# Side-chain changes in a nanobody against a Francisella acyl-CoA thioesterase

The target is an acyl-CoA thioesterase from Francisella. The site is a largely helical surface, bordered by a short loop and the N-terminal strand.

Target sequence: MYSKKVNIDPKHIDCQNILDNIHYPYYYELVRHEHFAGFGKTVEELTEQGINAVLLDEHIKFKKPITAGEVEITNKFTRLSKVKFVADQEIKVDGKVVSTNRCEITCIPAQGGRPFFPEYLESFIEY

Starting nanobody: QVQLVESGGGLVQSGDSLRLSCTASGRTISPFAMGWYRQAPGKRRELVADIFLLGTERYADSVKGRFTISRDNTKDTVYLQMNSLKPEDTAVYYCNAFYLPGSQSYWGKGTQVTVSS

Predicted complex (target, then binder):
């Protein structure tokens, strides 16, 4: 399981002294994108090569509030179909899951066309 | 607007070392990735090394084992330690900072590294 320790920026803490819900996608994106980059190409590099990685769906659950400090964020990529894959993510504090996120993702040629799954990802993102 | 301040380039002999540094400023968040690209005369700009906010490192095959990238997230500064330099490493080295969200990339002015035989 891919996992990273992440420090919550105090500027993202709201007037209730907890992480503002608007910032959860940012922390999930950091871990998801860094995991993806480790397969050899960043999302931006794919875009430069004419391939758009498109987020089709993102479902964040807020289970327990997060205060400032260090959290653990996990990411697991799973191939869902010939054209889609998913990222399943958790935020943990002291080993307890306090938030979850599920993203559905596909790739589309930047000039237009049908969704597809890039061949180079087949060894990294499995059914 | 993001500003990148580079330092550390110069003229050295084959086998010598150099250390490049680059500091990003102008945003309240840290760059998602920072790193170095280089461009030699008549060649395309290529990734040399970069390092991501959470510690993932990438290296061009031509520099693996000789160059080491690191970053200090408290200062938004990236360092490239270049050991065992070769004439083939001669290029202008450009600092790059890449931010999320919004996928925004910024470039330094470049610093010349020249390695004589």
């Amino acid at each position: 399981m891919y996992s990273k320790k992440v420090n919550i920026d105090p500027k993202h803490i709201d007037c209730q002294n907890i992480l503002d819900n608007i910032h959860y996608p940012y922390y999930y994106e950091l871990v998801r994108h860094e995991h993806f980059a480790g397969f050899g190409k960043t999302v931006e590099e794919l875009t430069e090569q004419g391939i758009n990685a498109v987020l089709l769906d993102e479902h964040i659950k807020f289970k327990k509030p997060i205060t400032a400090g260090e959290v653990e964020i996990t990411n697991k990529f799973t191939r869902l179909s010939k054209v889609k894959f998913v990222a399943d993510q958790e935020i943990k504090v002291d080993g307890k899951v306090v938030s979850t996120n599920r993203c559905e993702i596909t790739c589309i040629p930047a000039q237009g066309g049908r969704p597809f799954f890039p061949e180079y990802l087949e060894s990294f993102i499995e059914y | 607007q993001v500003q990148l301040v580079e330092s550390g380039g110069g003229l050295v002999q084959s086998g010598d070392s150099l250390r490049l540094s680059c500091t990003a400023s102008g945003r309240t968040i840290s760059p998602f990735a920072m790193g170095w690209y280089r461009q030699a005369p008549g060649k395309r700009r290529e990734l040399v090394a970069d390092i991501f906010l959470l510690g993932t490192e990438r290296y061009a095959d031509s520099v693996k084992g000789r160059f080491t990238i690191s970053r200090d997230n408290t200062k938004d500064t990236v360092y490239l330690q270049m050991n065992s330099l070769k004439p083939e490493d001669t290029a202008v080295y450009y600092c790059n900072a890449f931010y999320l969200p919004g996928s925004q990339s910024y470039w330094g002015k470049g610093t010349q590294v020249t390695v004589s035989s």

Numbering is sequential along each chain and follows no antibody scheme. Every structure and outcome here reflects a computed view of the interface, not an experiment.

Initially, the binder's CDR2 surrounds target Glu34, with Phe52 packing against it and Leu54, Gly55 and Thr56 forming hydrogen bonds. CDR1 and CDR3 add packing nearby. Each step modifies the incumbent, the best design so far.

## Step 1: F52L/P101S

F52L/P101S comes out far behind in the prediction. Binder Phe52 covers target Glu34, Ala37 and Thr42, whereas leucine reaches only Glu34. Ser101 loses proline's faint touch on target Tyr26, and binder Asp50 now lies near the like-charged target Glu45. Reduced packing is a plausible cause.

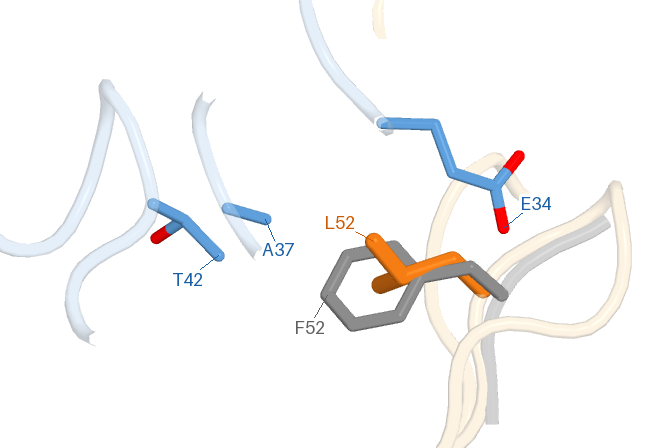
F52L beside target Glu34, Ala37 and Thr42, with the old side chain gray, the new one orange and the target blue. The close-ups each come from a single predicted structure, whose polar contacts are dashed; the text follows the consensus of the predictions, so the two can differ.

## Step 2: S30R/F52L

S30R/F52L is predicted to be severely damaging. Binder position 30, in CDR1, makes no lasting contact as serine or arginine, while Leu52 again gives up target Ala37 and Thr42. The repeated loss suggests that leucine is too small to replace the ring.

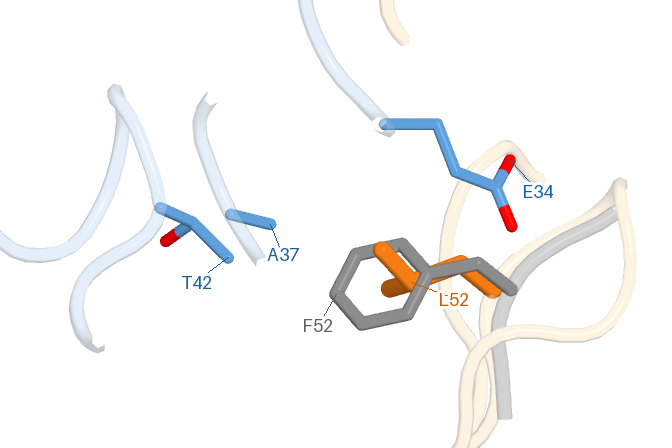
F52L with target Glu34, Ala37 and Thr42.

## Step 3: L54K/F98Y

With L54K/F98Y, the design falls far behind and cannot be placed reliably. Binder Leu54 had nestled among target Lys4, Val6, Val31 and Glu34, and CDR3's Phe98 against target Glu44. Lysine would bring charge into a partly nonpolar patch, although either change could be responsible.

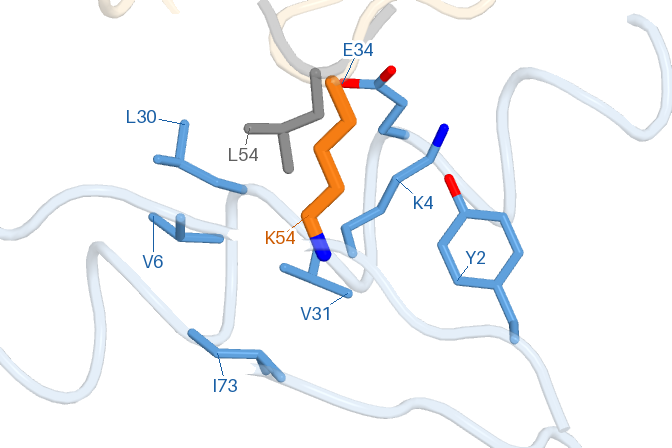
L54K, overlaid on the earlier pose, near target Lys4, Val6, Val31 and Glu34.

## Step 4: F98M/P101L

F98M/P101L comes out ahead in the prediction and becomes the incumbent. Met98 preserves packing on target Glu44, while Leu101 rests against target Tyr26, which proline only grazed. Binder Leu100 also gains target Leu30. The added nonpolar contact may outweigh binder Asp50's approach to target Glu45.

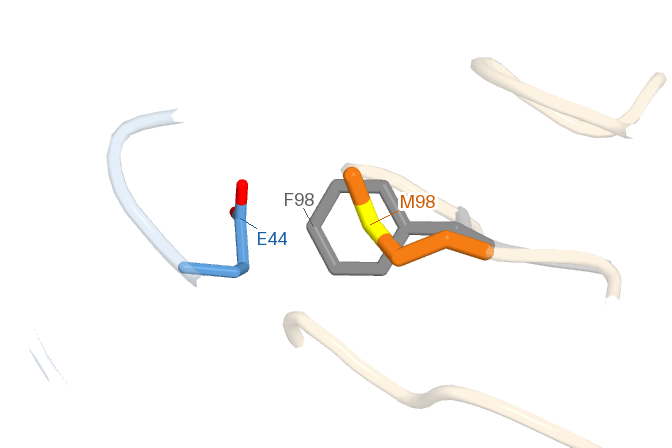
F98M beside target Glu44.

## Step 5: L53E/M98F

L53E/M98F is predicted to be advantageous and is carried forward with Leu101. Glu53 packs against target Leu30 as leucine did, but brings its charge near target Glu34. The restored Phe98 still meets target Glu44, and binder Phe32 loses target His33 and Glu34. These contacts do not explain the gain.

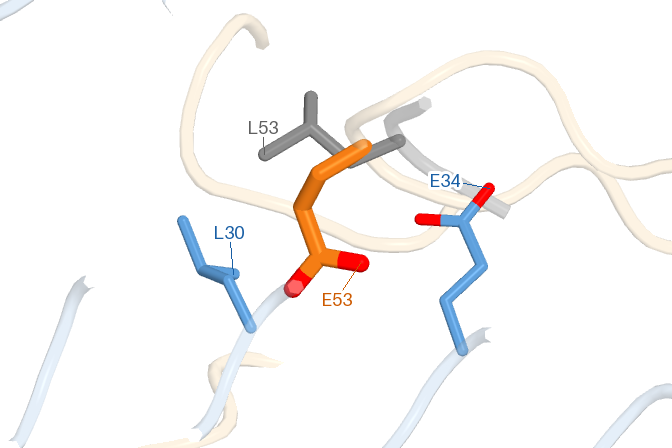
L53E beside target Leu30 and Glu34.

## Step 6: E57T/L101S

The prediction puts E57T/L101S far behind the incumbent. Neither residue at binder position 57 engages the target steadily. Ser101 meets target Glu29 in place of Tyr26, and binder Glu53 gains a backbone hydrogen bond to target Glu34. Losing contact with the aromatic ring may be the cost.

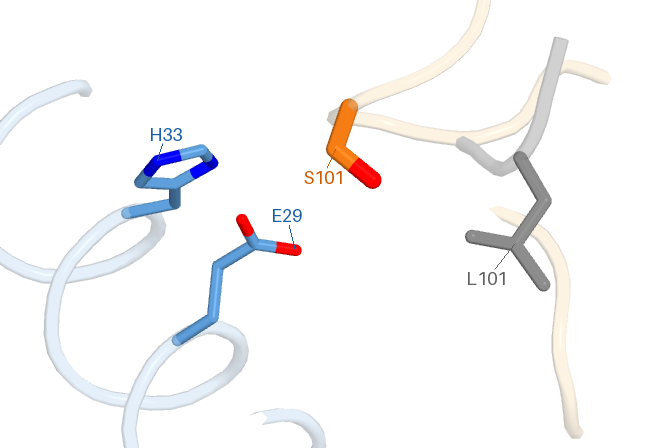
L101S near target Glu29 and His33, with the old binder overlaid on the new pose.

## Step 7: R58Q/F98Y

R58Q/F98Y is predicted to be highly damaging, leaving no dependable binding geometry. Neutral glutamine cannot reproduce binder Arg58's salt bridge to target Glu45, and tyrosine adds a hydroxyl to the ring that lay against target Glu44. Their effects cannot be separated.

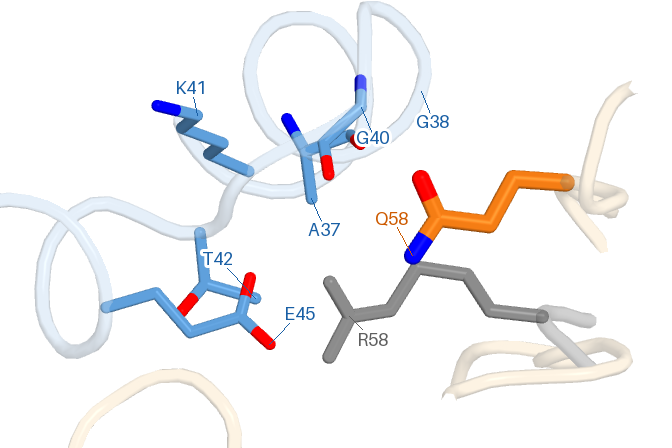
R58Q near target Ala37, Gly40 and Glu45.

## Step 8: G55L/F98Y

G55L/F98Y finishes far behind, with its placement uncertain. Binder Gly55 had hydrogen-bonded through its backbone to target Glu34, and leucine might crowd or reshape this turn. However, Tyr98 has now appeared in three variants that lose the pose, so it is also suspect.

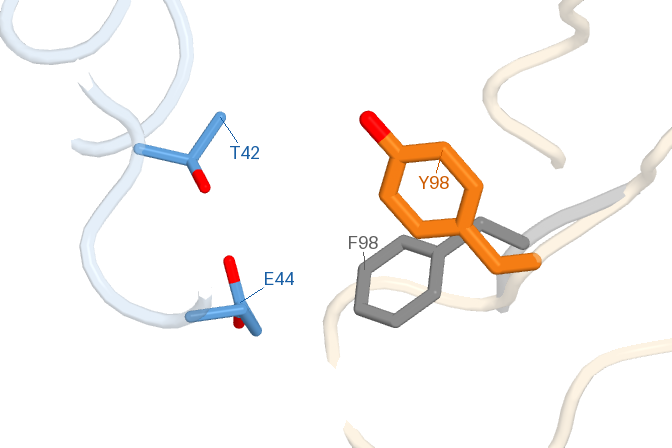
F98Y, overlaid on the earlier pose, near target Thr42 and Glu44.

## Step 9: F52K/F98Q

Heavy damage is predicted for F52K/F98Q, and no convincing complex emerges. The binder loses two aromatic rings, one over target Glu34, Ala37 and Thr42, the other against target Glu44. Flexible polar side chains seem poor substitutes, even when one offers positive charge to an acidic surface.

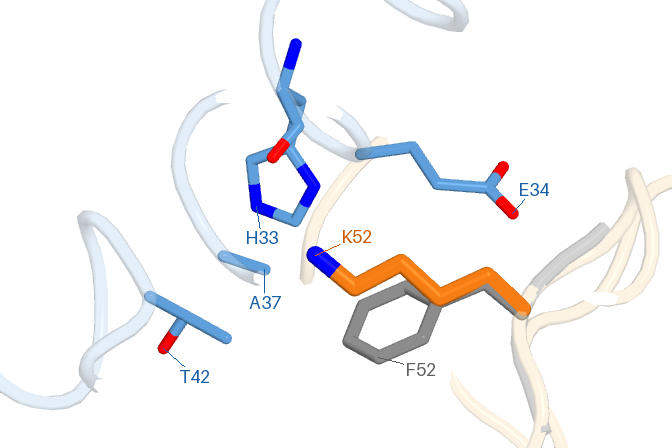
F52K, overlaid on the earlier pose, near target Glu34, Ala37 and Thr42.

## Step 10: L54M/L100I

L54M/L100I comes out far behind in the prediction. Met54 gains a backbone hydrogen bond to target Lys4 but loses Val6. Ile100 keeps target His33 while trading Glu29 and Leu30 for Glu34. Binder Glu53 also leaves target Leu30. Both changes conserve hydrophobicity, which suggests that side-chain shape matters here.

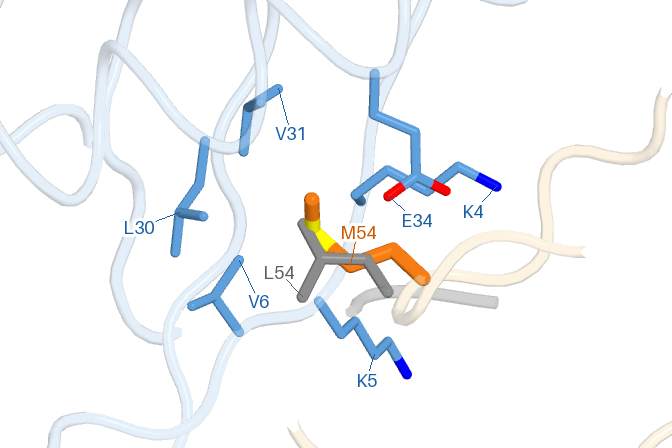
L54M among target Lys4, Val6, Leu30, Val31 and Glu34.

## Step 11: E53G/L54Y

E53G/L54Y is predicted to be strongly damaging, and the binder's position is unresolved. Glycine removes packing on target Leu30 and may loosen CDR2, while tyrosine must fit where leucine met target Val6, Leu30 and Val31. Either could unsettle the loop.

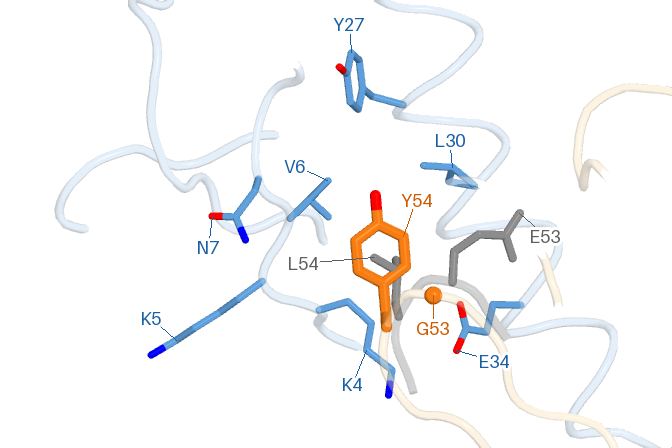
E53G/L54Y, overlaid on the earlier pose, near target Lys4, Val6, Leu30 and Glu34.

## Step 12: P31R/F98N

P31R/F98N lands far behind, without a trustworthy pose. Binder Pro31 only brushed target Tyr26, whereas Phe98 lay against target Glu44. Shrinking that ring to a small amide is one plausible cause, though replacing proline could also alter CDR1's shape.

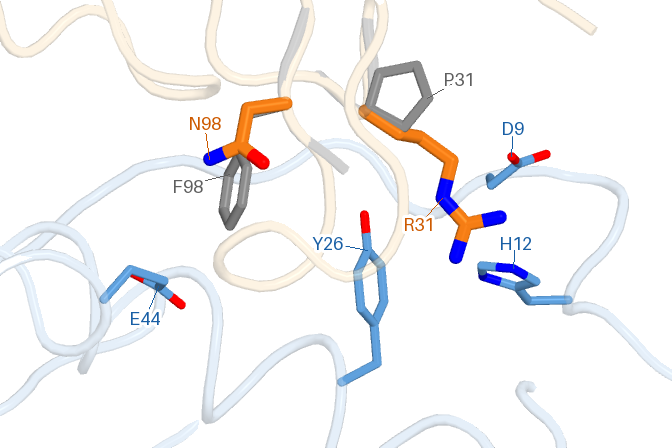
P31R/F98N, overlaid on the earlier pose, with target Tyr26 and Glu44.

## Step 13: L101P/S103R

The prediction places L101P/S103R ahead, making it the incumbent. Binder Ser103 scarcely reached target Glu44, but arginine packs against it and forms salt bridges with both it and target Glu29. The restored Pro101 maintains packing on target Tyr26. Charge pairing is a likely contributor, although neither change is tested alone.

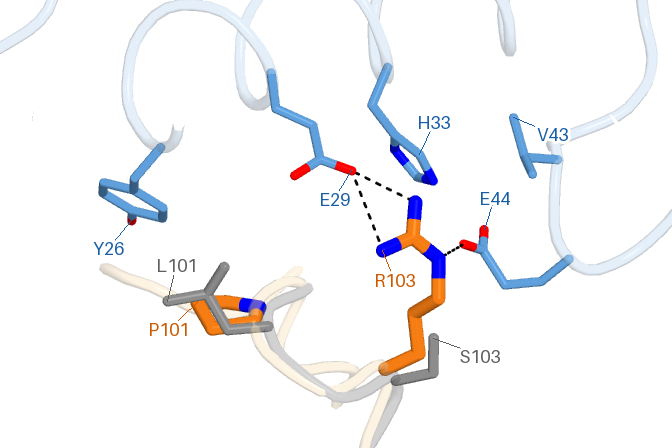
L101P/S103R with target Tyr26, Glu29 and Glu44.

## Step 14: F52Y/T56S

F52Y/T56S comes out behind in the prediction. Tyr52 retains target Glu34 and Ala37 but loses Thr42. Ser56 keeps threonine's hydrogen bonds to target Lys4 and Glu34 and adds one to target Tyr2. That bond apparently fails to offset the altered ring packing or the missing methyl group.

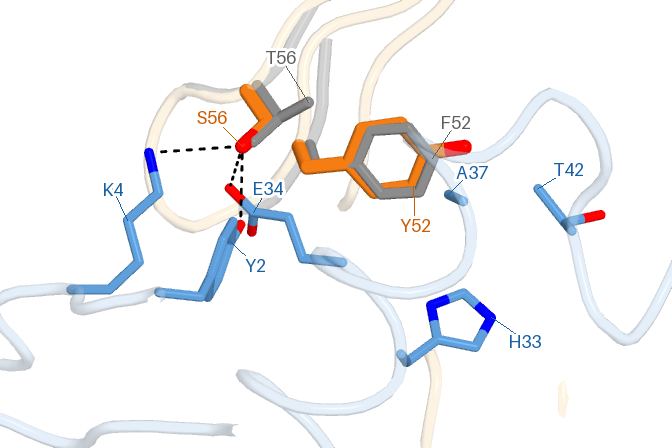
F52Y/T56S with target Tyr2, Lys4, Glu34, Ala37 and Thr42.

## Step 15: G55P/R103I

G55P/R103I is predicted to be very damaging, and no reliable arrangement is found. Proline lacks the backbone NH that binder Gly55 can offer target Glu34, and isoleucine cannot form salt bridges with target Glu29 and Glu44. Two polar anchors are probably lost together.

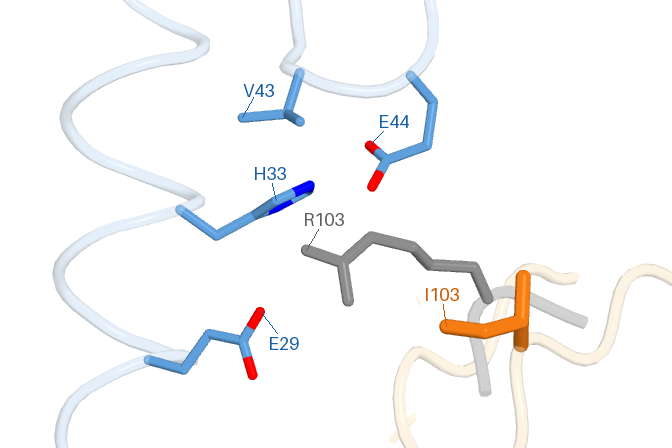
R103I, overlaid on the earlier pose, near target Glu29 and Glu44.

## Step 16: L54Y/R103K

L54Y/R103K trails far behind in the prediction. Tyr54 keeps all of leucine's contacts, so the ring can be accommodated in the model. Lys103 holds target Glu44 but loses Glu29. Arginine's broader charged group may be needed to span both, though a cost from tyrosine cannot be excluded.

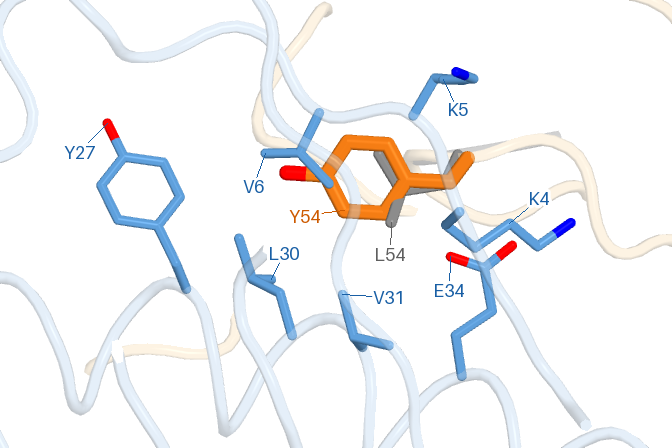
L54Y among target Lys4, Val6, Leu30, Val31 and Glu34.

## The resulting design: L53E/S103R

The best design comes from step 13 and is far ahead of the start in the prediction. Because binder positions 98 and 101 have reverted, only L53E/S103R remains.

Final sequence: QVQLVESGGGLVQSGDSLRLSCTASGRTISPFAMGWYRQAPGKRRELVADIFELGTERYADSVKGRFTISRDNTKDTVYLQMNSLKPEDTAVYYCNAFYLPGRQSYWGKGTQVTVSS

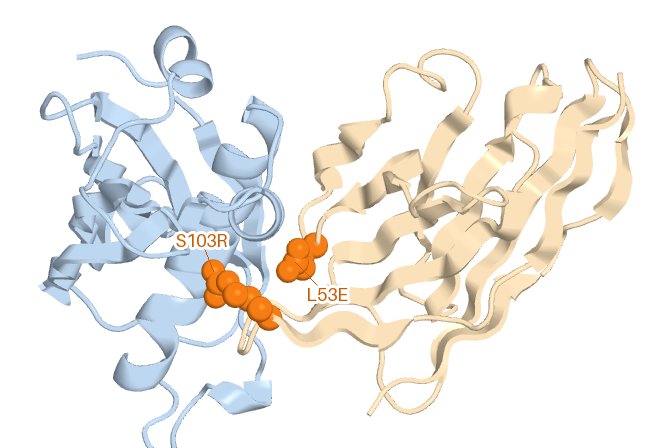
The final complex, with the target pale blue, the binder pale orange and the side chains changed by L53E/S103R as orange spheres.

The predictions favor a CDR2 fitted around target Glu34. Binder Phe52 extends its ring to target Ala37 and Thr42, while binder Leu54 fills the nonpolar patch of target Val6, Leu30 and Val31. Binder Gly55 and Thr56 supply hydrogen bonds. On the flanks, arginines suit the target's acids, with binder Arg58 pairing with Glu45 and binder Arg103 bridging Glu29 and Glu44.

In CDR3, the favored designs carry phenylalanine or methionine at 98, leucine at 100, and proline or leucine at 101 against target Tyr26. Binder Glu53 is retained without a clear structural explanation.

Since all changes come in pairs, the cautions are inferences. The predictions argue against smaller or polar residues at binder position 52, polar ones at 98, replacing Gly55 or either arginine, and assuming that a similar hydrophobic side chain can stand in for Leu54 or Leu100.